# Mutating a nanobody against a YlxR family protein

Target, a YlxR family protein from unclassified Eggerthella: MEKRTKQRTCIECRKACQKGELIRIVRTPDGQVEYDPSGKANGRGAYLCSLACLEKALQTHKLDKALRMKVNEEDNERIAQEVMSAVLD

Starting nanobody, numbered sequentially along its chain: QVQLAESGGGLVQPGGSLRLSCSASGGLYTVSTLGWYRQAPGKQRELVASISSRNPSNTNYADSVKGRFTISRDNVEKRVYLEMNNLKPEDTAVYYCNAKGFVSEYWGQGTQVTVSS

Computed backbone of the complex, before any changes:
């Protein structure tokens, strides 16, 4: 039987998913907001179960509460660009 | 929310030119592709031109408009343009601005272009 990884809840749809299947946005110790594809970056994490949930969360500013900070437009733009880059056009 | 608004449509003589503008607001940063579609009466909506939000050199055009229409964008002002030259009666249609996000698609309300003598 496979070992089960820890679960996290998507901040948009509230679905619990395996941590490895989630998109992680992190507030690092120095206060930066980043896309964390590795899941290993230090800091407070917010998890999204899909690109659809991430898209909606960015547009409705749900990261602010999840990361306990003001996530401004520059941060949102950087996160979106990082995720788009990772998916590769 | 991404909101799109078109302007610049109107009545023009064959051989004339028009420049359409689309202003975008909201979470445009999640948008991967911007474009223009058109729909003539009794026909299906068709792609006219598209441009990548990440790479403005990455453009596509319908065969029927190549060499006559140019899509461009202004990242600072968050605008997309369609420069239409050598217009023909068959270009008559409602033109729509379109934005594609990660998974969502957004449309403007459309602007009428009429090419007639």
């Amino acid at each position: 039987m496979e070992k089960r990884t820890k679960q996290r809840t998507c901040i948009e749809c509230r679905k619990a998913c395996q941590k490895g299947e989630l998109i992680r946005i992190v507030r690092t110790p120095d206060g930066q907001v980043e896309y964390d594809p590795s899941g290993k970056a230090n800091g407070r994490g917010a998890y999204l179960c899909s690109l659809a949930c991430l898209e909606k969360a960015l547009q409705t500013h749900k990261l602010d509460k999840a990361l306990r900070m003001k996530v401004n437009e520059e941060d949102n733009e950087r996160i979106a660009q990082e995720v788009m880059s990772a998916v590769l056009d | 929310q991404v909101q799109l608004a078109e302007s610049g449509g109107g009545l023009v003589q064959p051989g004339g030119s028009l420049r359409l503008s689309c202003s975008a607001s909201g979470g445009l940063y999640t948008v991967s592709t911007l474009g223009w579609y058109r729909q003539a009466p009794g026909k299906q909506r068709e792609l006219v031109a598209s441009i990548s939000s990440r790479n403005p050199s990455n453009t596509n055009y319908a065969d029927s408009v190549k060499g006559r229409f140019t899509i461009s964008r202004d990242n600072v002002e968050k605008r997309v343009y369609l420069e239409m030259n050598n217009l023909k009666p068959e270009d008559t249609a409602v033109y729509y601005c379109n934005a594609k996000g990660f998974v969502s698609e957004y449309w403007g309300q459309g602007t009428q272009v009429t090419v007639s003598s």

All structures and binding effects described here were computed, not measured.

## Candidate 1

The binder carrying tyrosine 29 to serine, arginine 54 to histidine and phenylalanine 102 to asparagine was predicted to bind far less well than the starting design, which remained the running best.

In the starting binder, Tyr29 of CDR1 lay against target Leu58, Asn76, Glu77 and Ala80. Arg54 of CDR2 formed a salt bridge with target Asp89, and Phe102 of CDR3 nestled among target Leu51, Leu54, Glu55, Ala80, Val83 and Met84. The candidate could not be placed reliably on the target. Its smaller, polar side chains probably gave up much of this contact, but no single mutation could be blamed.

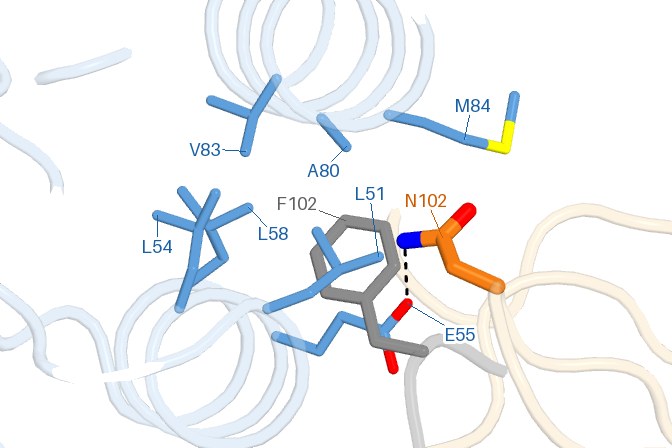
Phenylalanine 102 to asparagine, with the old side chain gray, the new one orange, and target residues including Leu51, Val83 and Met84 blue. These views use one predicted model apiece and draw its polar contacts as dashes; some don't hold up in repeat predictions, and the text doesn't count them.

## Candidate 2

Serine 32 to tyrosine together with phenylalanine 102 to aspartate was computed to be a probable impairment, and neither was kept.

Ser32 of CDR1 had only grazed target Met84. No dependable binding geometry emerged, so the new contacts were unknown. Burying a charged aspartate in the largely hydrophobic patch that held binder Phe102 would be costly, although the bulky new tyrosine may also have contributed.

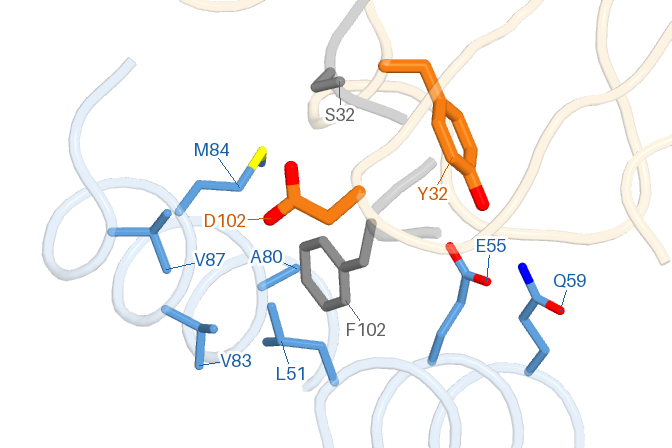
Phenylalanine 102 to aspartate and serine 32 to tyrosine, overlaid on the earlier pose near target Leu51, Glu55 and Met84.

## Candidate 3

Applied together, arginine 54 to lysine and serine 104 to glycine were predicted to be detrimental to binding, and both were discarded.

Besides pairing with target Asp89, binder Arg54 had rested on target Met84 and Ser85 and hydrogen bonded to the latter. Ser104 of CDR3 had bonded to target Glu55 through both backbone and side chain. The new complex was too uncertain to inspect. Lysine keeps the charge but lacks arginine's broad guanidinium group, while glycine makes a loop more flexible, and either could have mattered.

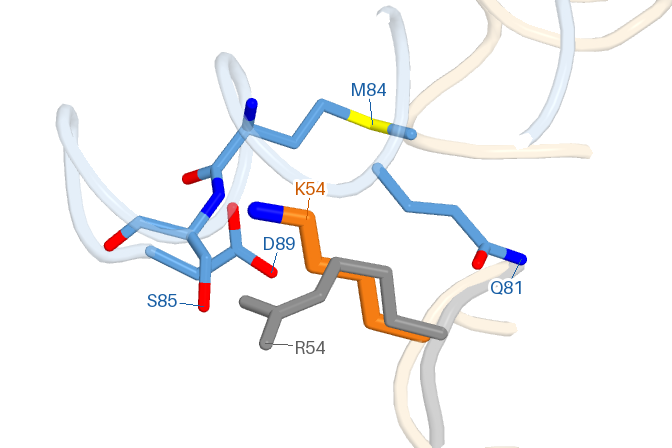
Arginine 54 to lysine, overlaid on the earlier pose beside target Met84, Ser85 and Asp89.

## Candidate 4

The binder bearing phenylalanine 102 to tryptophan performed about like the running best in the predictions, so phenylalanine stayed.

Tryptophan met the same target residues, Leu51, Leu54, Glu55, Ala80, Val83 and Met84, and preserved the backbone hydrogen bond to Glu55. Elsewhere, binder Gln1 gained a bond between its backbone and that of target Gln59, while binder Arg54 lost its bond to target Ser85. The patch apparently accepted a larger aromatic ring without rewarding it.

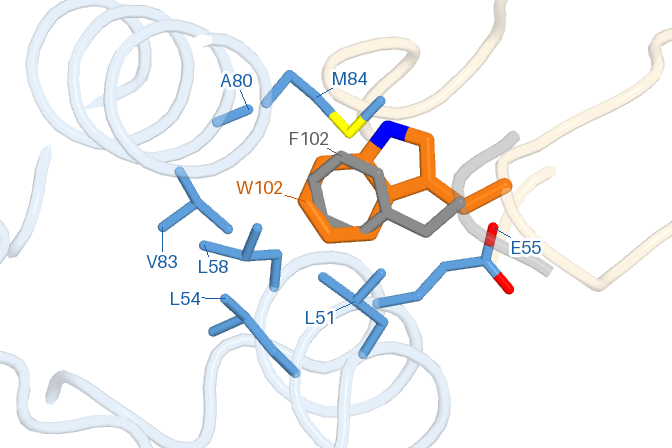
Phenylalanine 102 to tryptophan among target Leu51, Leu54, Val83 and Met84.

## Candidate 5

In the presence of tyrosine 106 to arginine, modelled binding appeared diminished, and the running best stood.

Tyr106 of CDR3 had hydrogen bonded to target Gln59. With no trustworthy placement for the candidate, the contacts did not establish that this bond mattered. A flexible, positively charged side chain may simply have been unsuitable here.

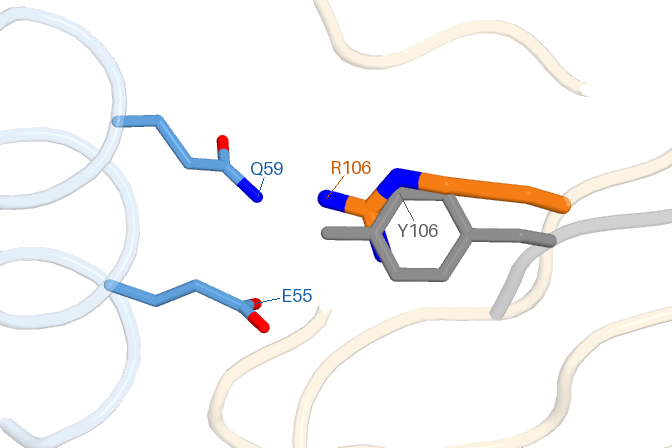
Tyrosine 106 to arginine beside target Glu55 and Gln59.

## Candidate 6

With tyrosine 29 to arginine and tyrosine 106 to arginine, the binder's hold was expected to loosen greatly, and the pair was dropped.

The candidate settled into no convincing pose. Because the setback exceeded that of Arg106 alone, the mutation at binder position 29 probably added harm. Arginine may have been a poor substitute for a ring lying against target Leu58 and Ala80, even with acidic Glu77 nearby.

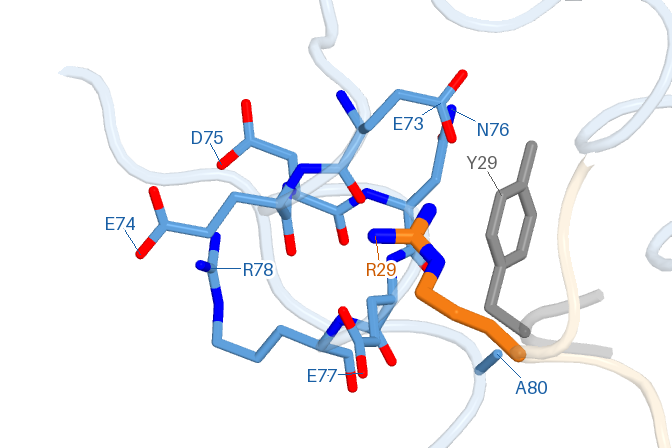
Tyrosine 29 to arginine, overlaid on the earlier pose near target Glu73, Asn76, Glu77 and Ala80.

## Candidate 7

The candidate carrying phenylalanine 102 to leucine and tyrosine 106 to histidine fell short of the running best in predicted binding and was set aside.

Its position on the target was unresolved. Leucine is hydrophobic, but it may have filled the space between target Leu51 and Met84 less completely than an aromatic ring. The shorter histidine might also have met target Gln59 differently, and the two effects could not be separated.

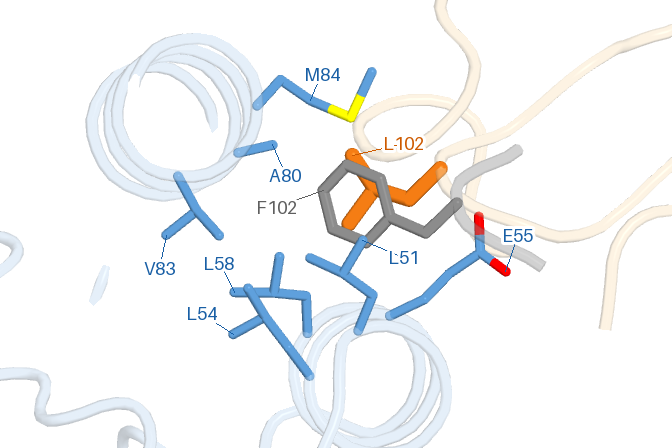
Phenylalanine 102 to leucine among target Leu51, Leu54, Ala80 and Met84.

## Candidate 8

For valine 31 to asparagine, serine 32 to isoleucine and glycine 101 to lysine, the prediction was a probable impairment, so none went forward.

Binder Val31 and Ser32 had only brushed target Met84, and Gly101 of CDR3 had scarcely reached target Glu55. These faint contacts did not explain the loss, and no reliable new ones were available. One possibility is that the residues helped shape their loops, since glycine in particular permits backbone angles that other residues resist.

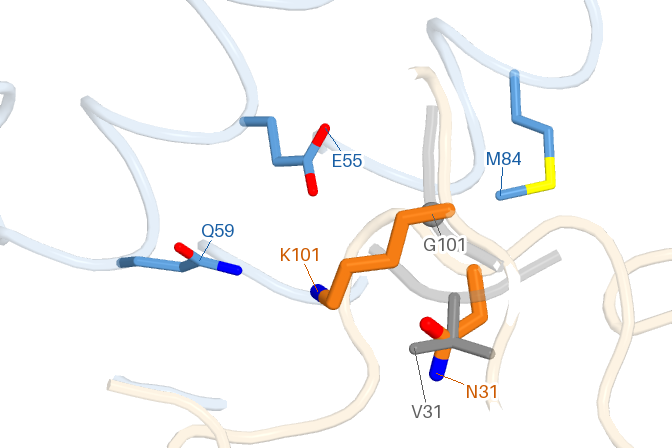
Valine 31 to asparagine and glycine 101 to lysine, with target Glu55, Gln59 and Met84.

## Candidate 9

Introduced together, glycine 101 to lysine and serine 104 to histidine were predicted to harm binding, leaving the running best unchanged.

Both binder positions had bordered target Glu55, so a lysine might have offered a salt bridge, yet no credible complex was obtained. The larger side chains may have disturbed the way CDR3 presented its backbone to that glutamate. Lys101 had now appeared in two unsuccessful candidates, though never alone.

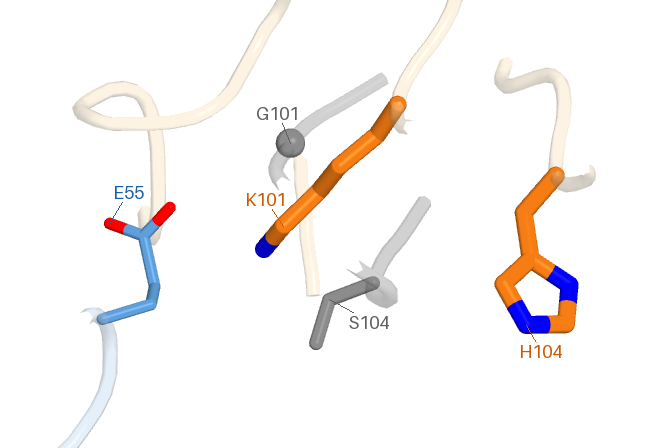
Glycine 101 to lysine and serine 104 to histidine around target Glu55.

## Candidate 10

The binder bearing threonine 30 to alanine outperformed the running best in predicted binding and took its place.

Thr30 of CDR1 had pressed against target Glu55 and Leu58 and hydrogen bonded to Gln59. Alanine made only glancing contact with target Ala80 and Met84, but neighbouring binder Tyr29 gained a hydrogen bond to target Glu73. The smaller residue probably let the loop settle in a way that suited the tyrosine. A residue's own contacts can therefore be a poor guide to its value.

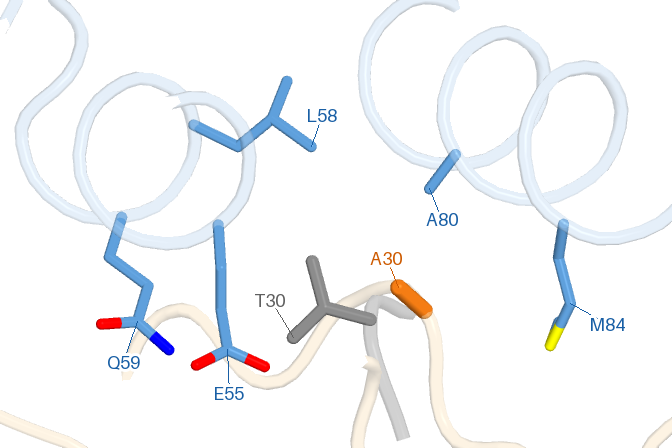
Threonine 30 to alanine, with target Glu55, Leu58, Gln59, Ala80 and Met84.

## Candidate 11

With serine 32 to asparagine and serine 104 to tyrosine added, computed binding appeared enhanced, and both joined Ala30 in the running best.

Binder Tyr104 gave up serine's side-chain hydrogen bond to target Glu55 but kept the backbone bond, and it spread across target Ala52, Glu55 and Lys56. Binder Asn32 lightly touched target Leu88 as well as Met84, and binder Tyr106 gained a bond to target Glu55. An aromatic ring can cover the nonpolar stems of charged side chains, which may have helped, but neither mutation was tested alone.

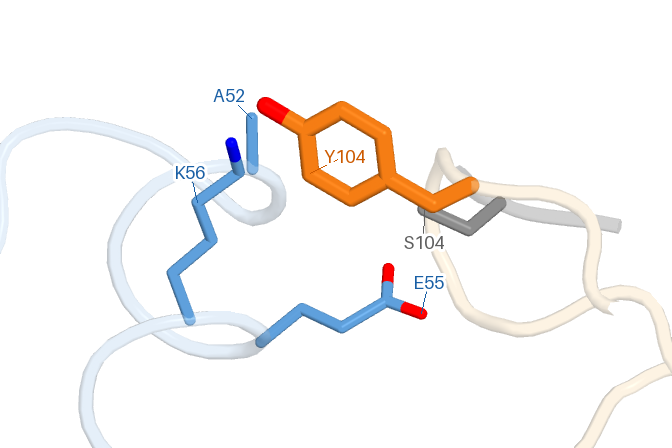
Serine 104 to tyrosine beside target Ala52, Glu55 and Lys56.

## Candidate 12

Given threonine 33 to isoleucine, asparagine 55 to serine and tyrosine 106 to glutamate, the binder's hold was predicted to tighten, and all three were carried forward.

Binder positions 33 in CDR1 and 55 in CDR2 had no persistent target contact before or after. Glu106 had none either, giving up tyrosine's bonds to target Glu55 and Gln59.

The interface shifted elsewhere. Binder Tyr29 gained backbone hydrogen bonds with target Gln59 and Gln81. Binder Phe102 exchanged its packing against target Leu54 and Glu55 for contact with Leu88, and binder Val2 left target Gln59. This suggested an indirect benefit from reseating the loops, although the contacts did not reveal which mutation was responsible.

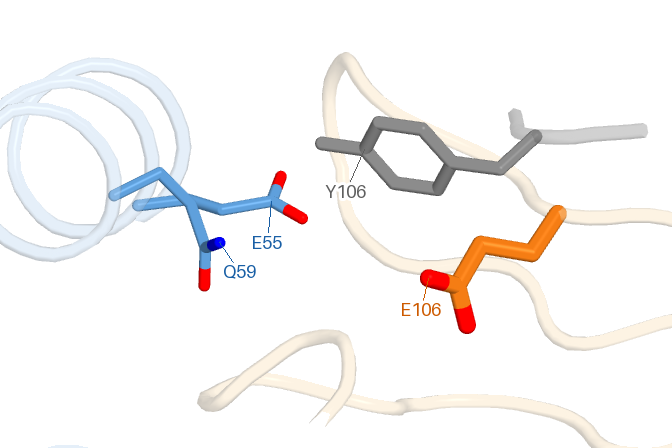
Tyrosine 106 to glutamate, with target Glu55 and Gln59.

## Candidate 13

The binder carrying tyrosine 29 to lysine trailed the running best by a wide margin in predicted binding, so tyrosine was retained.

Binder Tyr29 had by now lain against target Leu58, Gln59, Glu73, Asn76 and Glu77, with a side-chain hydrogen bond to Glu73. The lysine candidate had no well-defined pose. A positive charge near the target's glutamates apparently could not replace the ring's flat surface and its hydroxyl.

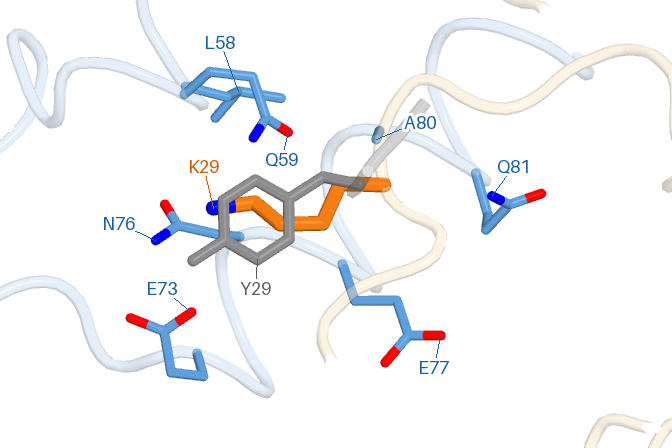
Tyrosine 29 to lysine, overlaid on the earlier pose near target Leu58, Glu73 and Glu77.

## Candidate 14

Valine 103 to asparagine came out of the calculations as a probable severe impairment and was not adopted.

Val103 of CDR3 had leaned on target Ala52 and Lys56 while its backbone bonded to Glu55. The mutant could not be positioned with confidence. Asparagine is close to valine in size but polar and unbranched at the beta carbon, so it may have weakened both the nonpolar contact and the local backbone shape.

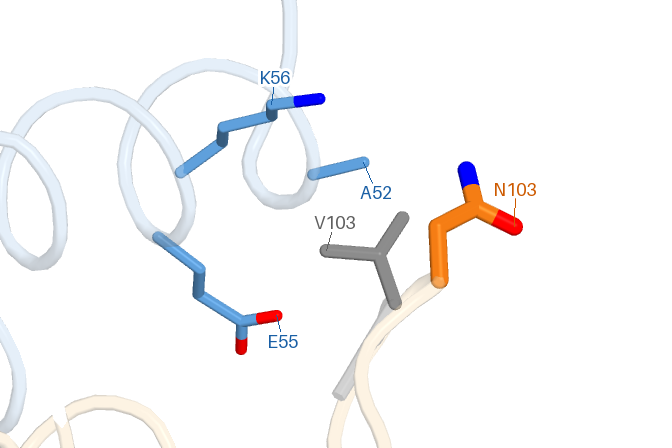
Valine 103 to asparagine beside target Ala52, Glu55 and Lys56.

## Candidate 15

Applied to the running best, tyrosine 104 to leucine was predicted to be strongly detrimental, and it was discarded.

Binder Tyr104 had covered target Glu55, Lys56 and Gln59 in the running best. Leucine still touched Glu55 and Gln59 and made a backbone hydrogen bond to Glu55, but no longer reached Lys56. That modest change only partly explained so large a loss. Tyrosine's broad ring and polar tip probably suited this charged surface better than an aliphatic branch.

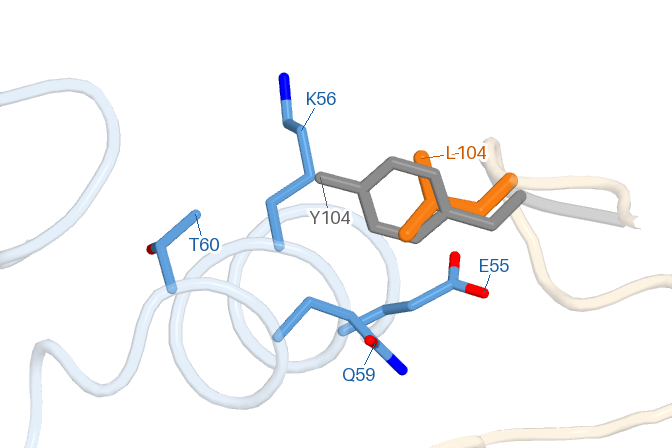
Tyrosine 104 to leucine, with target Glu55, Lys56, Gln59 and Thr60.

## Candidate 16

The binder bearing valine 103 to tyrosine was computed to underperform the running best by a long way, and valine stayed.

No reliable bound arrangement was found. The space beside target Ala52 and Lys56 may have been too tight for a ring, which could have pushed the binder's backbone away from target Glu55. Together with the asparagine result, this suggested that the position needed a side chain both compact and nonpolar.

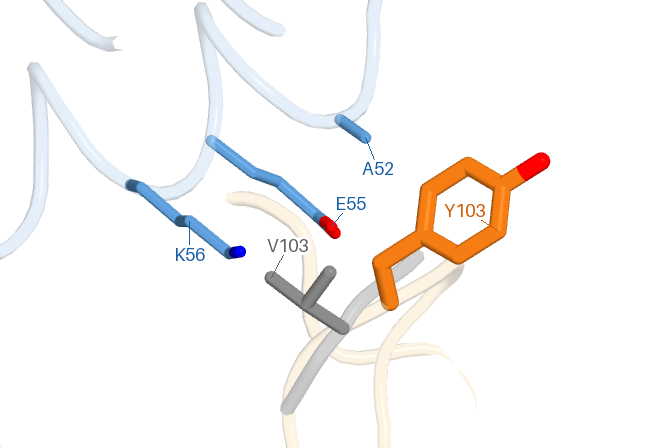
Valine 103 to tyrosine beside target Ala52, Glu55 and Lys56.

## Candidate 17

In the presence of tyrosine 29 to arginine, predicted binding appeared sharply diminished, and the running best was kept.

This candidate isolated a mutation previously seen only with Arg106, and again the pose was uncertain. Arginine could in principle pair with target Glu73 or Glu77, yet it fared poorly, as lysine had. Tyrosine's fit against target Leu58 and Asn76 and its bond to Glu73 probably counted for more than opposite charge.

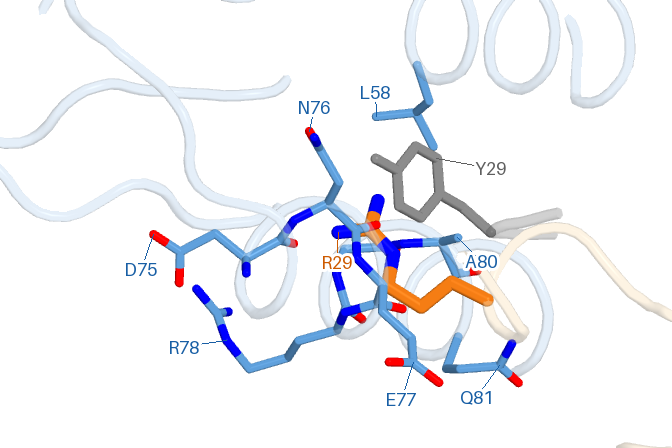
Tyrosine 29 to arginine, overlaid on the earlier pose near target Leu58, Asn76, Glu77 and Gln81.

## What the predictions favored

Candidate 12 was the overall best, with a confidently modelled interface and far better predicted binding than the start. It carried threonine 30 to alanine, serine 32 to asparagine, threonine 33 to isoleucine, asparagine 55 to serine, serine 104 to tyrosine and tyrosine 106 to glutamate.

Final sequence: QVQLAESGGGLVQPGGSLRLSCSASGGLYAVNILGWYRQAPGKQRELVASISSRSPSNTNYADSVKGRFTISRDNVEKRVYLEMNNLKPEDTAVYYCNAKGFVYEEWGQGTQVTVSS

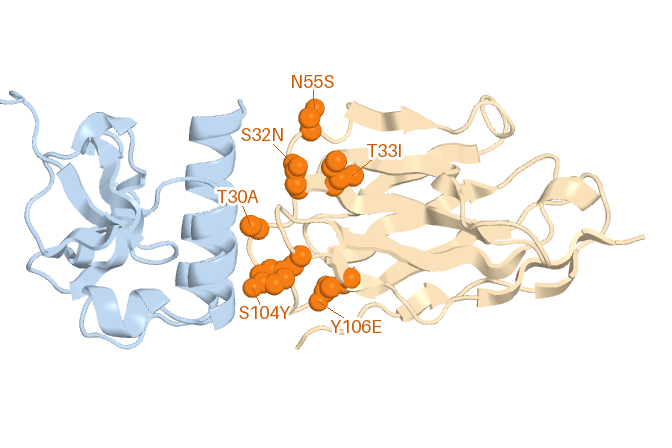
The whole final complex, with the target pale blue, the binder pale orange and the side chains that differ from the start as orange spheres.

The predictions favored aromatic side chains at binder positions 29, 102 and 104. Tyr29 spanned the target surface from Leu58 to Glu77 and bonded to Glu73. Phe102 sat against target Leu51, Ala52, Met84 and Leu88, and tryptophan had done about as well in the starting design. Tyr104 covered target Glu55, Lys56 and Gln59. Compact, nonpolar Val103 was preferred between the CDR3 rings, where its backbone and that of Phe102 bonded to target Glu55.

Around this core, alanine was favored over threonine at binder position 30. Binder Asn32 touched target Met84, binder Arg54 lay on target Met84 and Leu88 while pairing with Asp89, and framework Lys78 paired with target Glu77, although none of these three was tested alone. Binder position 106 needed no direct contact.

The predictions argued against a positive charge at binder position 29, arginine at 106, a polar or bulky residue at 103 and leucine at 104. Combined mutations also cast doubt on nonaromatic residues at 102 and lysine at 101. Despite the site's acidic residues, predicted binding favored well-fitted rings and backbone hydrogen bonds over added positive charge.